The target was a bacterial protein of the SRPBCC family. Its site was a largely hydrophobic patch, formed by a helix and neighbouring strands and loops, with polar residues around the rim.

Target sequence: MLASRKEGLMAEYGTSVETTAPADKVWRIWSDMSTWGDWNPNVSTMDWQGGFQSGSIGVMNTRAGQHHKMKLLDVVPQQGFALETSVVPGTTFRFNCRIGSAGGRTTVGQWVEVKGPLGPVLGGMLGPQVSKEFGTLLTNLARKAEAG

The binder was a nanobody, which started as: QVQLQESGGGTVQPGGSLKLSCSAAPEKYTTIDFMGWFRQAPGQEREFVAGILLTRGRPYYADSVKGRFTISRDNAMNAVYLQMNSVKAEDTAVYYCAALSVGRTGDISALYDYWGQGTQVTVSS

Predicted complex (target, then binder):
């Protein structure tokens, strides 16, 4: 376990990166869904109704051609949010997105949880695949925030 | 596109047994990662019943059916089976075969789901 404990909270399949950009710059980009196709390798467009606020809904259109109805939750400006989508009846993916600090630097993190009766099954099947580009997308977000 | 062929539904007395089957074309079966059953009673949401990871043969069950239902696979027949024993009135529902495949892209949902047309199971005396 000590190896498993090192990945304990990250067992929900996630990662984080550091950036020299301040939290408000990262937030401005992350909370602007029209930018997601520019830096998130999985996203073609985000068709969002209303503002970037808890309870709002929209559609993530992926580069693979999928269309996922999403719900935005737990929005705290400059700190984080979550996105949820149903994958099969009774089972949902929750993507947790966070801005924090470590050693005077801004951190940007994202992890996925699978909730519901198939959580253990789908978490094991999909977690590695869904999370494998989190490092890339967070790095792209960080670099974009640094450049601005 | 995966087409699923379901059979085995019907009427059964309380405490009785029934066996459901679901198959896919051979070339599609090899693309499926998880296969199993959901059910829907009138006025209720569709709920998971039982399924099996096809790569390792590992079964999974909803709490409401543990000990009474058994999921199994036959890779030579490209099929999974749900053995329903000790059935109860609350097991009455339309049973839908489901097949789940994981894509190789890292998008937010790499899951593809395919569904049968459903088969009615009725538990009545």
């Amino acid at each position: 376990m000590l190896a498993s404990r090192k990945e304990g909270l990250m067992a929900e399949y996630g990662t984080s990166v550091e950036t020299t950009a301040p939290a408000d710059k990262v937030w401005r980009i992350w909370s602007d869904m029209s930018t997601w196709g520019d830096w998130n390798p999985n996203v073609s467009t985000m068709d969002w109704q209303g503002g970037f606020q808890s309870g709002s809904i929209g559609v993530m259109n992926t580069r693979a051609g999928q269309h996922h109805k999403m719900k935005l939750l737990d929005v705290v400006p400059q700190q984080g949010f979550a996105l949820e989508t149903s994958v099969v009846p009774g089972t949902t993916f929750r993507f947790n997105c966070r801005i924090g600090s470590a050693g005077g630097r801004t951190t940007v993190g994202q992890w996925v949880e699978v909730k519901g009766p198939l959580g253990p099954v789908l978490g094991g099947m999909l977690g590695p695949q869904v999370s494998k580009e989190f490092g890339t997308l967070l790095t792209n977000l960080a670099r974009k925030a640094e450049a601005g | 596109q995966v087409q699923l062929q379901e059979s085995g539904g019907g009427t059964v007395q309380p405490g009785g047994s029934l066996k459901l089957s679901c198959s896919a074309a051979p070339e599609k079966y090899t693309t499926i990662d998880f296969m199993g059953w959901f059910r829907q009673a009138p006025g209720q949401e569709r709920e998971f019943v039982a399924g099996i990871l096809l790569t390792r043969g590992r079964p999974y069950y909803a709490d409401s059916v543990k000990g009474r239902f058994t999921i199994s696979r036959d890779n030579a027949m490209n099929a999974v089976y749900l053995q329903m024993n000790s059935v109860k009135a609350e097991d009455t529902a339309v049973y839908y075969c489901a097949a789940l495949s994981v894509g190789r892209t890292g998008d937010i949902s790499a899951l593809y789901d395919y569904w049968g047309q459903g088969t009615q199971v009725t538990v009545s005396s």

All structures and binding effects here were predicted by a model, and experiments might show something different. Residues are numbered sequentially along each chain rather than by an antibody scheme, and mutations always refer to the binder.

At the start, binder F34, F48, L53 and Y60 covered the target stretch from P117 to M125, while framework F38, R46 and W115 gathered around target P89. CDR3 reached across target V87, V88 and L126 toward N42 and Q66. This design served as the first template.

The first mutant was D107->G + Y112->R + D113->N, all in CDR3. D107 had rested against target N42 and T62, Y112 had met Q66, and D113 had grazed V87 and V88. Predicted binding was essentially unchanged. G107 made only light contacts, while R112 and N113 hydrogen-bonded to the target backbone at A64 and V87, perhaps offsetting the lost packing. The template was kept.

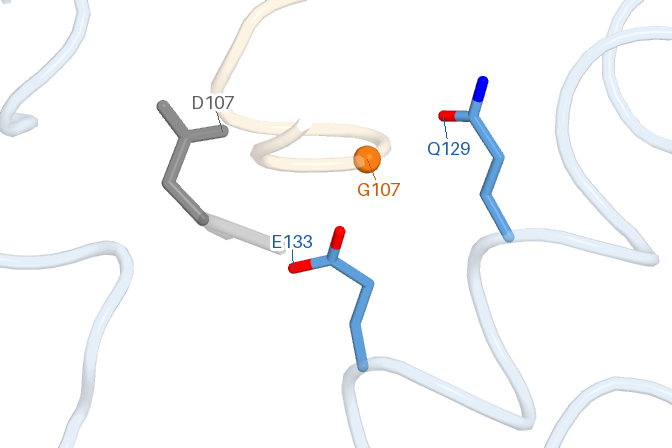
D107->G near target Q129 and E133, with the old binder laid onto the new pose; close-ups show old side chains in gray, new ones in orange and target residues in blue. The close-ups each come from a single predicted structure, whose polar contacts are dashed; only those that persist from model to model count as bonds in the text.

In F34->D + G106->Y + D113->W, the replaced F34 had covered target L118, V121 and M125, G106 had made a backbone hydrogen bond to N42, and D113 had lain beside V87 and V88. This mutant ranked lower. W113 settled on both valines, but the pose shifted and D34 and Y106 hardly reached the target. A carboxylate was probably a poor substitute for a ring facing three nonpolar side chains.

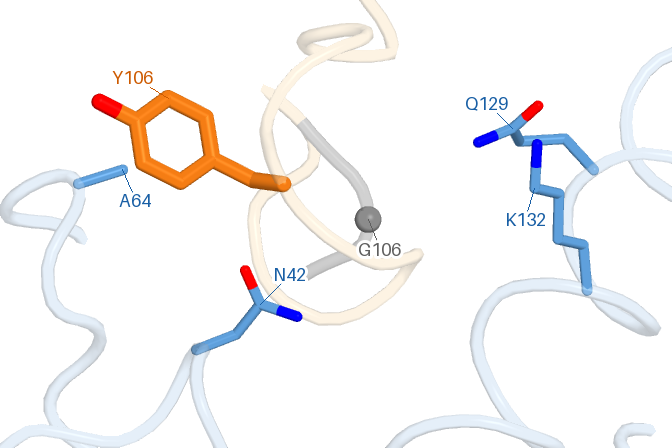
G106->Y with target N42, A64, Q129 and K132.

G106->F + Y112->P changed the glycine bonded to target N42 and the tyrosine lying against Q66. It was predicted to bind far worse. F106 found target V130 and P112 found V88, but binder L53 and L100 lost their packing on M125 and V88. Removing a glycine and adding a proline both restrict a backbone, which may have distorted CDR3.

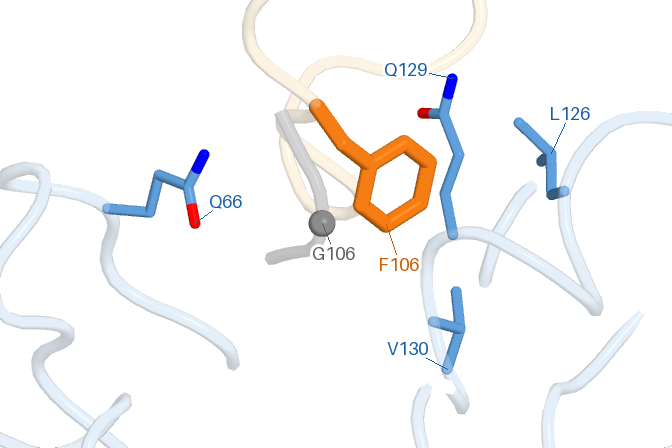
G106->F with target Q66, L126, Q129 and V130, the old binder superposed on the new pose.

Next came L100->F + D107->G, where the leucine had touched target V88 and the aspartate N42 and T62. Predicted binding was improved, and this became the template. F100 bridged target V88 and L118, and binder G103 and R104 gained backbone hydrogen bonds to Q129, although Y112 left Q66. The larger ring plausibly filled the hydrophobic patch while the glycine let the loop approach the helix, but neither mutation was tested alone.

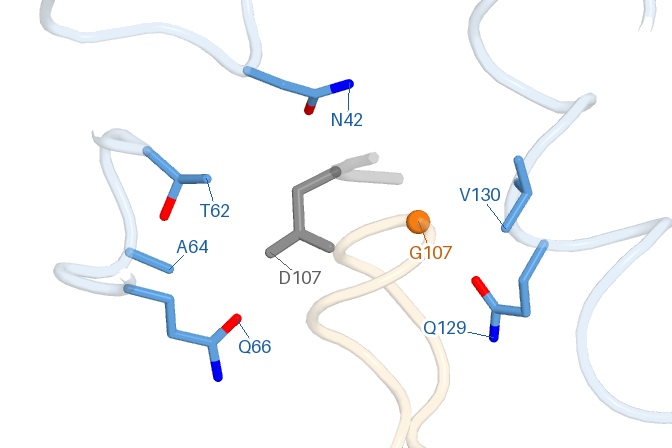
D107->G with target N42, T62, Q129 and V130.

F34->Y + Y60->F added a hydroxyl to the CDR1 ring over target L118, V121 and M125, and removed one from the CDR2 ring on V121. The pair was predicted to be deleterious. Both rings kept their partners, so the contacts offered no clear explanation.

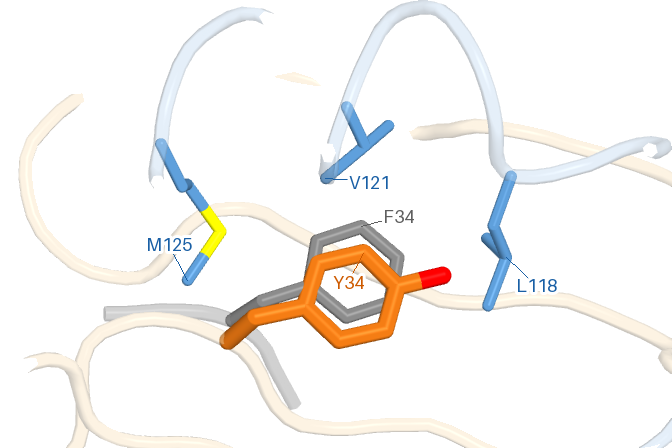
F34->Y with target L118, V121 and M125.

L53->F + G103->N altered a CDR2 leucine that now only brushed target M125 and the glycine bonded to Q129. The combination was predicted to be neutral and was not carried forward. F53 lay against target V121 and M125, but N103 lost the hydrogen bond, so gain and loss may have cancelled.

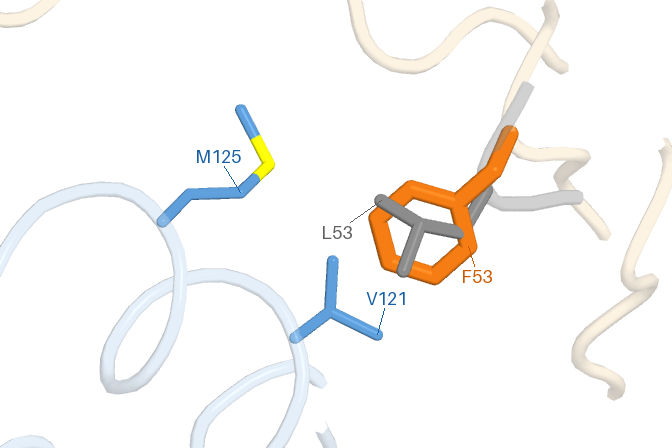
L53->F with target V121 and M125.

In Y60->M + L111->I, the tyrosine had contacted target V121 and the CDR3 leucine V87 and L126. Predicted binding was reduced. The new side chains kept those partners, and I111 added target F93 and a backbone hydrogen bond to Q66. However, binder G103 and R104 both lost their bonds to Q129, suggesting a cost elsewhere in the loop.

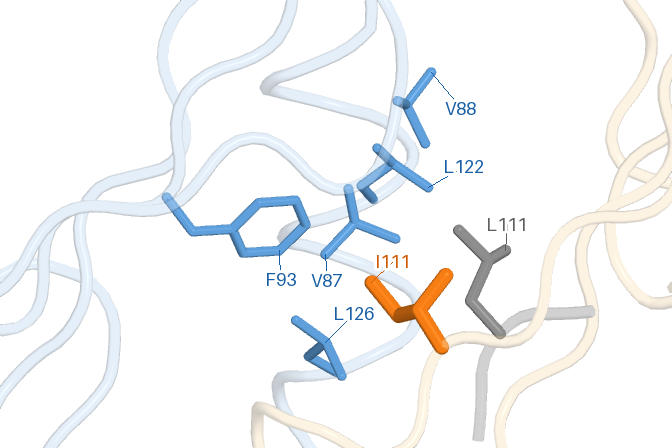
L111->I with target V87, F93, L122 and L126.

F100->K + S109->Q replaced the ring between target V88 and L118 and a serine hydrogen-bonded to Q66 and H68. The mutant ranked far lower. The nanobody adopted a different pose, with K100 against target V121 and M125 and Q109 lacking a stable partner. The original arrangement probably could not absorb both a charge in its nonpolar centre and the loss of the serine's bonds.

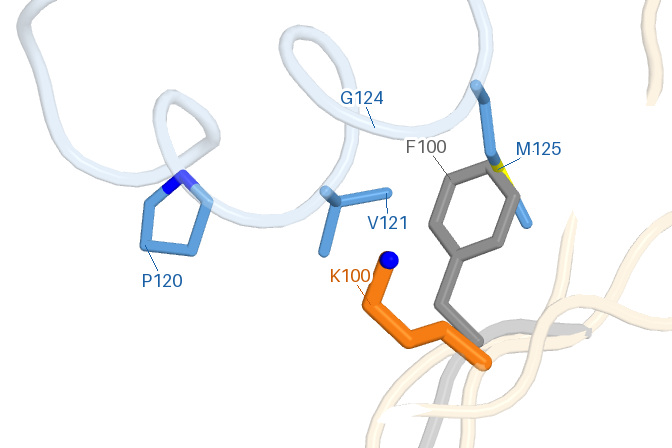
F100->K with target P120, V121 and M125, the old binder superposed on the new pose.

Y60->R + G103->D put charges where the tyrosine had met target V121 and the glycine had bonded to Q129. These were predicted to be tolerated, with no gain, so the template stayed. R60 lay along target P120 and V121, presumably using its aliphatic stem in place of the ring, while D103 only skimmed Q129.

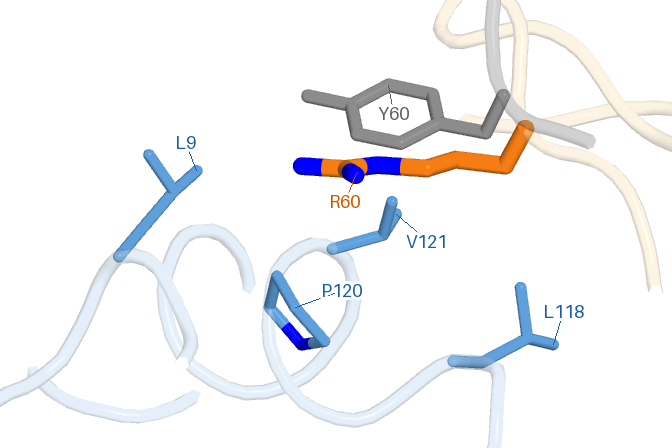
Y60->R with target L118, P120 and V121.

The next mutant was I108->Q + Y112->R. In the template, I108 sat against target H68, F93 and F95, and Y112 had no consistent contact. It was predicted to bind better and became the template. The pose shifted, placing Q108 on target P41 and N42, with R112 just reaching Q66. The backbone bonds to Q129 gave way to contacts with target E133: a salt bridge from binder R104 and hydrogen bonding from S109. The benefit seemed to come from reseating CDR3 on the polar rim.

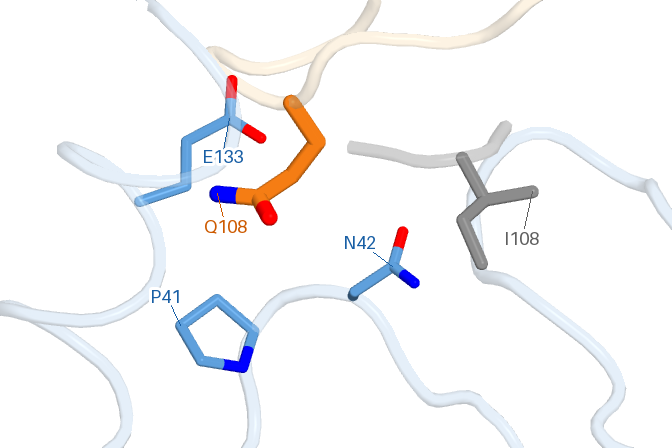
I108->Q with target P41, N42 and E133, the old binder superposed on the new pose.

F34->Y + F100->G + R104->E changed the ring on target L118 and V121, the ring on V88 and L118, and the arginine paired with E133. Predicted binding was greatly reduced. The pose moved, Y34 slid toward target V88 and P89, G100 made almost no contact, and E104 paired with target K132. The new salt bridge apparently could not make up for the vacated hydrophobic centre and the other changes.

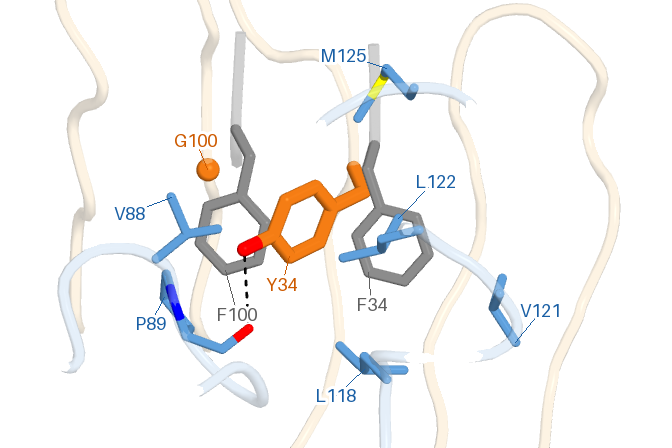
F34->Y and F100->G with target V88, P89, L118 and V121.

L54->M + T55->D involved two CDR2 residues with no lasting target contact. It ranked lower. Neither new residue engaged the target, and although binder Q108 lost its contact with P41, the cause remained unclear.

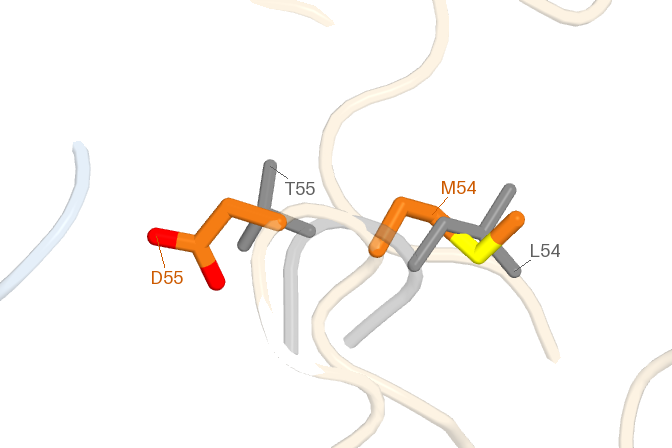
L54->M and T55->D, with no target residue close enough to draw.

In S109->T + L111->I, the serine had hydrogen-bonded to target E133, and the leucine had nestled among V87, L122 and L126 with a backbone bond to Q66. The mutant was predicted to bind worse. The hydrogen bonds survived, but I111 lost V87 and binder D33 lost M125. Both mutants containing I111 had now fallen short, hinting that branching close to the backbone suited this loop poorly, though each carried another mutation.

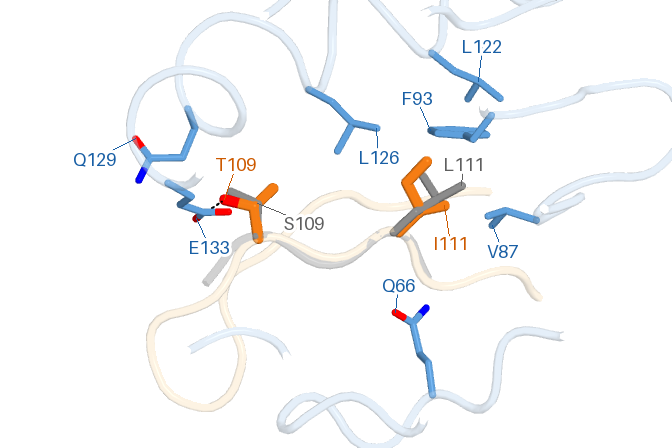
L111->I and S109->T with target Q66, V87, L122, L126 and E133.

Y29->G + T105->S removed a CDR1 ring that had no regular target partner and trimmed a threonine lying on target A64. The change was predicted to be damaging. S105 still touched A64, but the salt bridge from neighbouring R104 to target E133 disappeared, which may account for the decline.

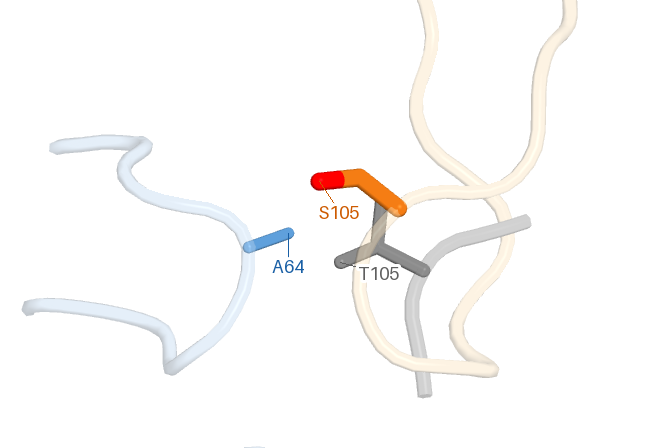
T105->S with target A64.

S109->Y + R112->L replaced the serine bonded to target E133 and the arginine at the edge of Q66. Predicted binding was reduced. Y109 bonded to target Q129 instead, L112 found no stable partner, and binder R104 lost its salt bridge. A tyrosine was probably too bulky to preserve the arrangement around E133.

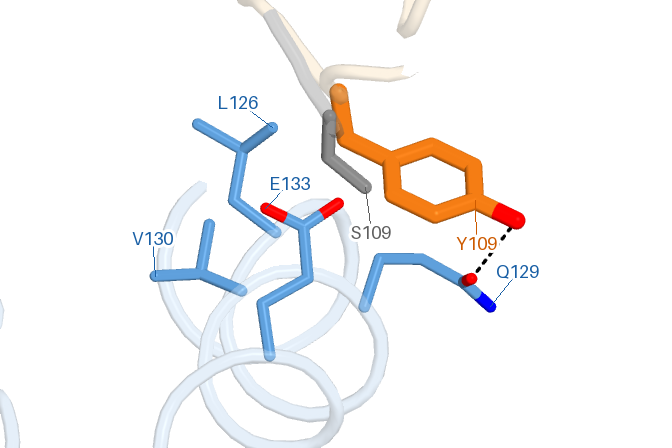
S109->Y with target L126, Q129, V130 and E133.

In D33->A + Q108->N + L111->R, the aspartate had touched target M125, the glutamine P41 and N42, and the leucine V87, L122, L126 and Q66. This mutant ranked far lower. The nanobody could not be placed reliably, so its contacts could not be read. Forcing arginine into the leucine's hydrophobic niche was one plausible cause.

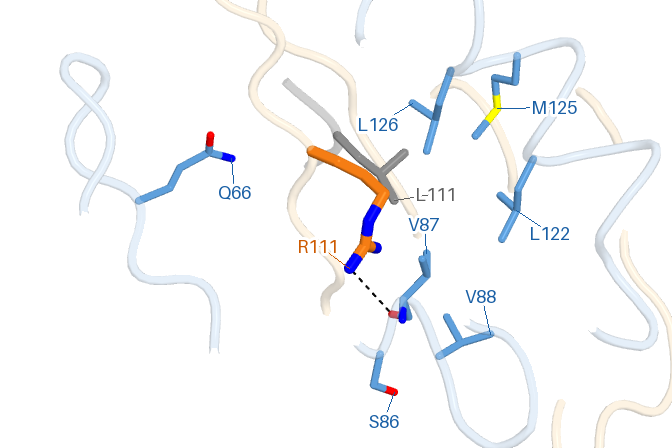
L111->R with target Q66, V87, L122 and L126.

F100->T + L111->N put polar side chains in place of the ring on target V88 and L118 and the leucine among V87, L122 and L126. It was predicted to be strongly deleterious. The binder docked differently, with T100 on target V121 and N111 bonded to the backbone of P120. Most likely, too little nonpolar surface remained to hold CDR3 on its patch.

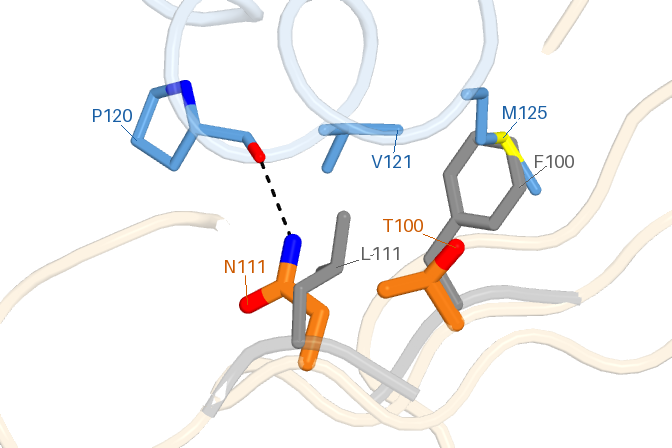
L111->N and F100->T with target P120, V121 and M125, the old binder superposed on the new pose.

T105->N + A110->V + D113->V changed the threonine on target A64, an alanine in light contact with A64, Q66 and L126, and the aspartate grazing V87 and V88. The mutant ranked higher and became the template. N105 and V110 both rested on target A64, V113 and binder F38 met V88, and F100 extended to L122. The valines probably turned marginal contacts into useful packing while removing a charge beside the hydrophobic patch, though the three contributions could not be separated.

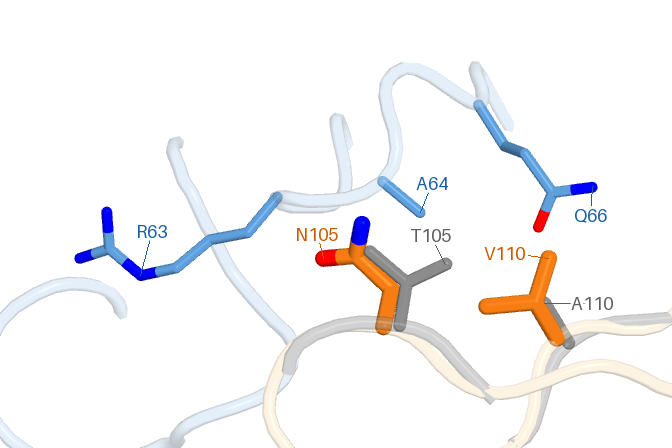
A110->V and T105->N with target R63, A64 and Q66.

That mutant was the best design overall, carrying L100->F + T105->N + D107->G + I108->Q + A110->V + Y112->R + D113->V, all in CDR3. It ranked far higher than the start, and its interface was predicted with confidence.

Final sequence: QVQLQESGGGTVQPGGSLKLSCSAAPEKYTTIDFMGWFRQAPGQEREFVAGILLTRGRPYYADSVKGRFTISRDNAMNAVYLQMNSVKAEDTAVYYCAAFSVGRNGGQSVLRVYWGQGTQVTVSS

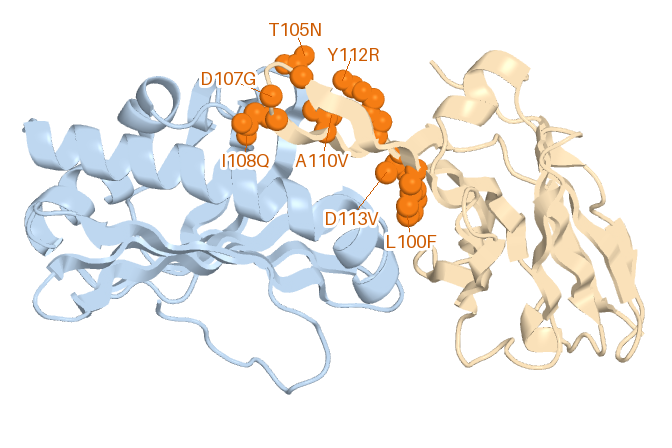
The final complex, with the target in pale blue, the binder in pale orange and side chains that differ from the start as orange spheres.

Taken together, the predictions favored a hydrophobic centre with polar contacts at its rim. The centre was carried by an aromatic F100 against target V88, L118 and L122, and by L111 against V87, L122 and L126. Around them, binder F34, F48, L53 and V102 covered the target from P117 to L126, while F38, R46 and W115 enclosed P89. At the rim, the preferred designs held target E133 with a positive R104 and a small, hydrogen-bonding S109, and placed a polar Q108 by P41 and N42. Glycine at binder position 107 and compact nonpolar side chains at 110 and 113 also accompanied predicted gains.

Because mutations always came in groups, the warnings for single positions remain inferences. The predictions argued most strongly against charged or polar residues at binder positions 100 and 111, and against removing the side chain at 100. They also disfavored aspartate or tyrosine at 34, aromatic rings at 106, proline at 112, isoleucine at 111, larger replacements for S109, and changes that broke the salt bridge to target E133.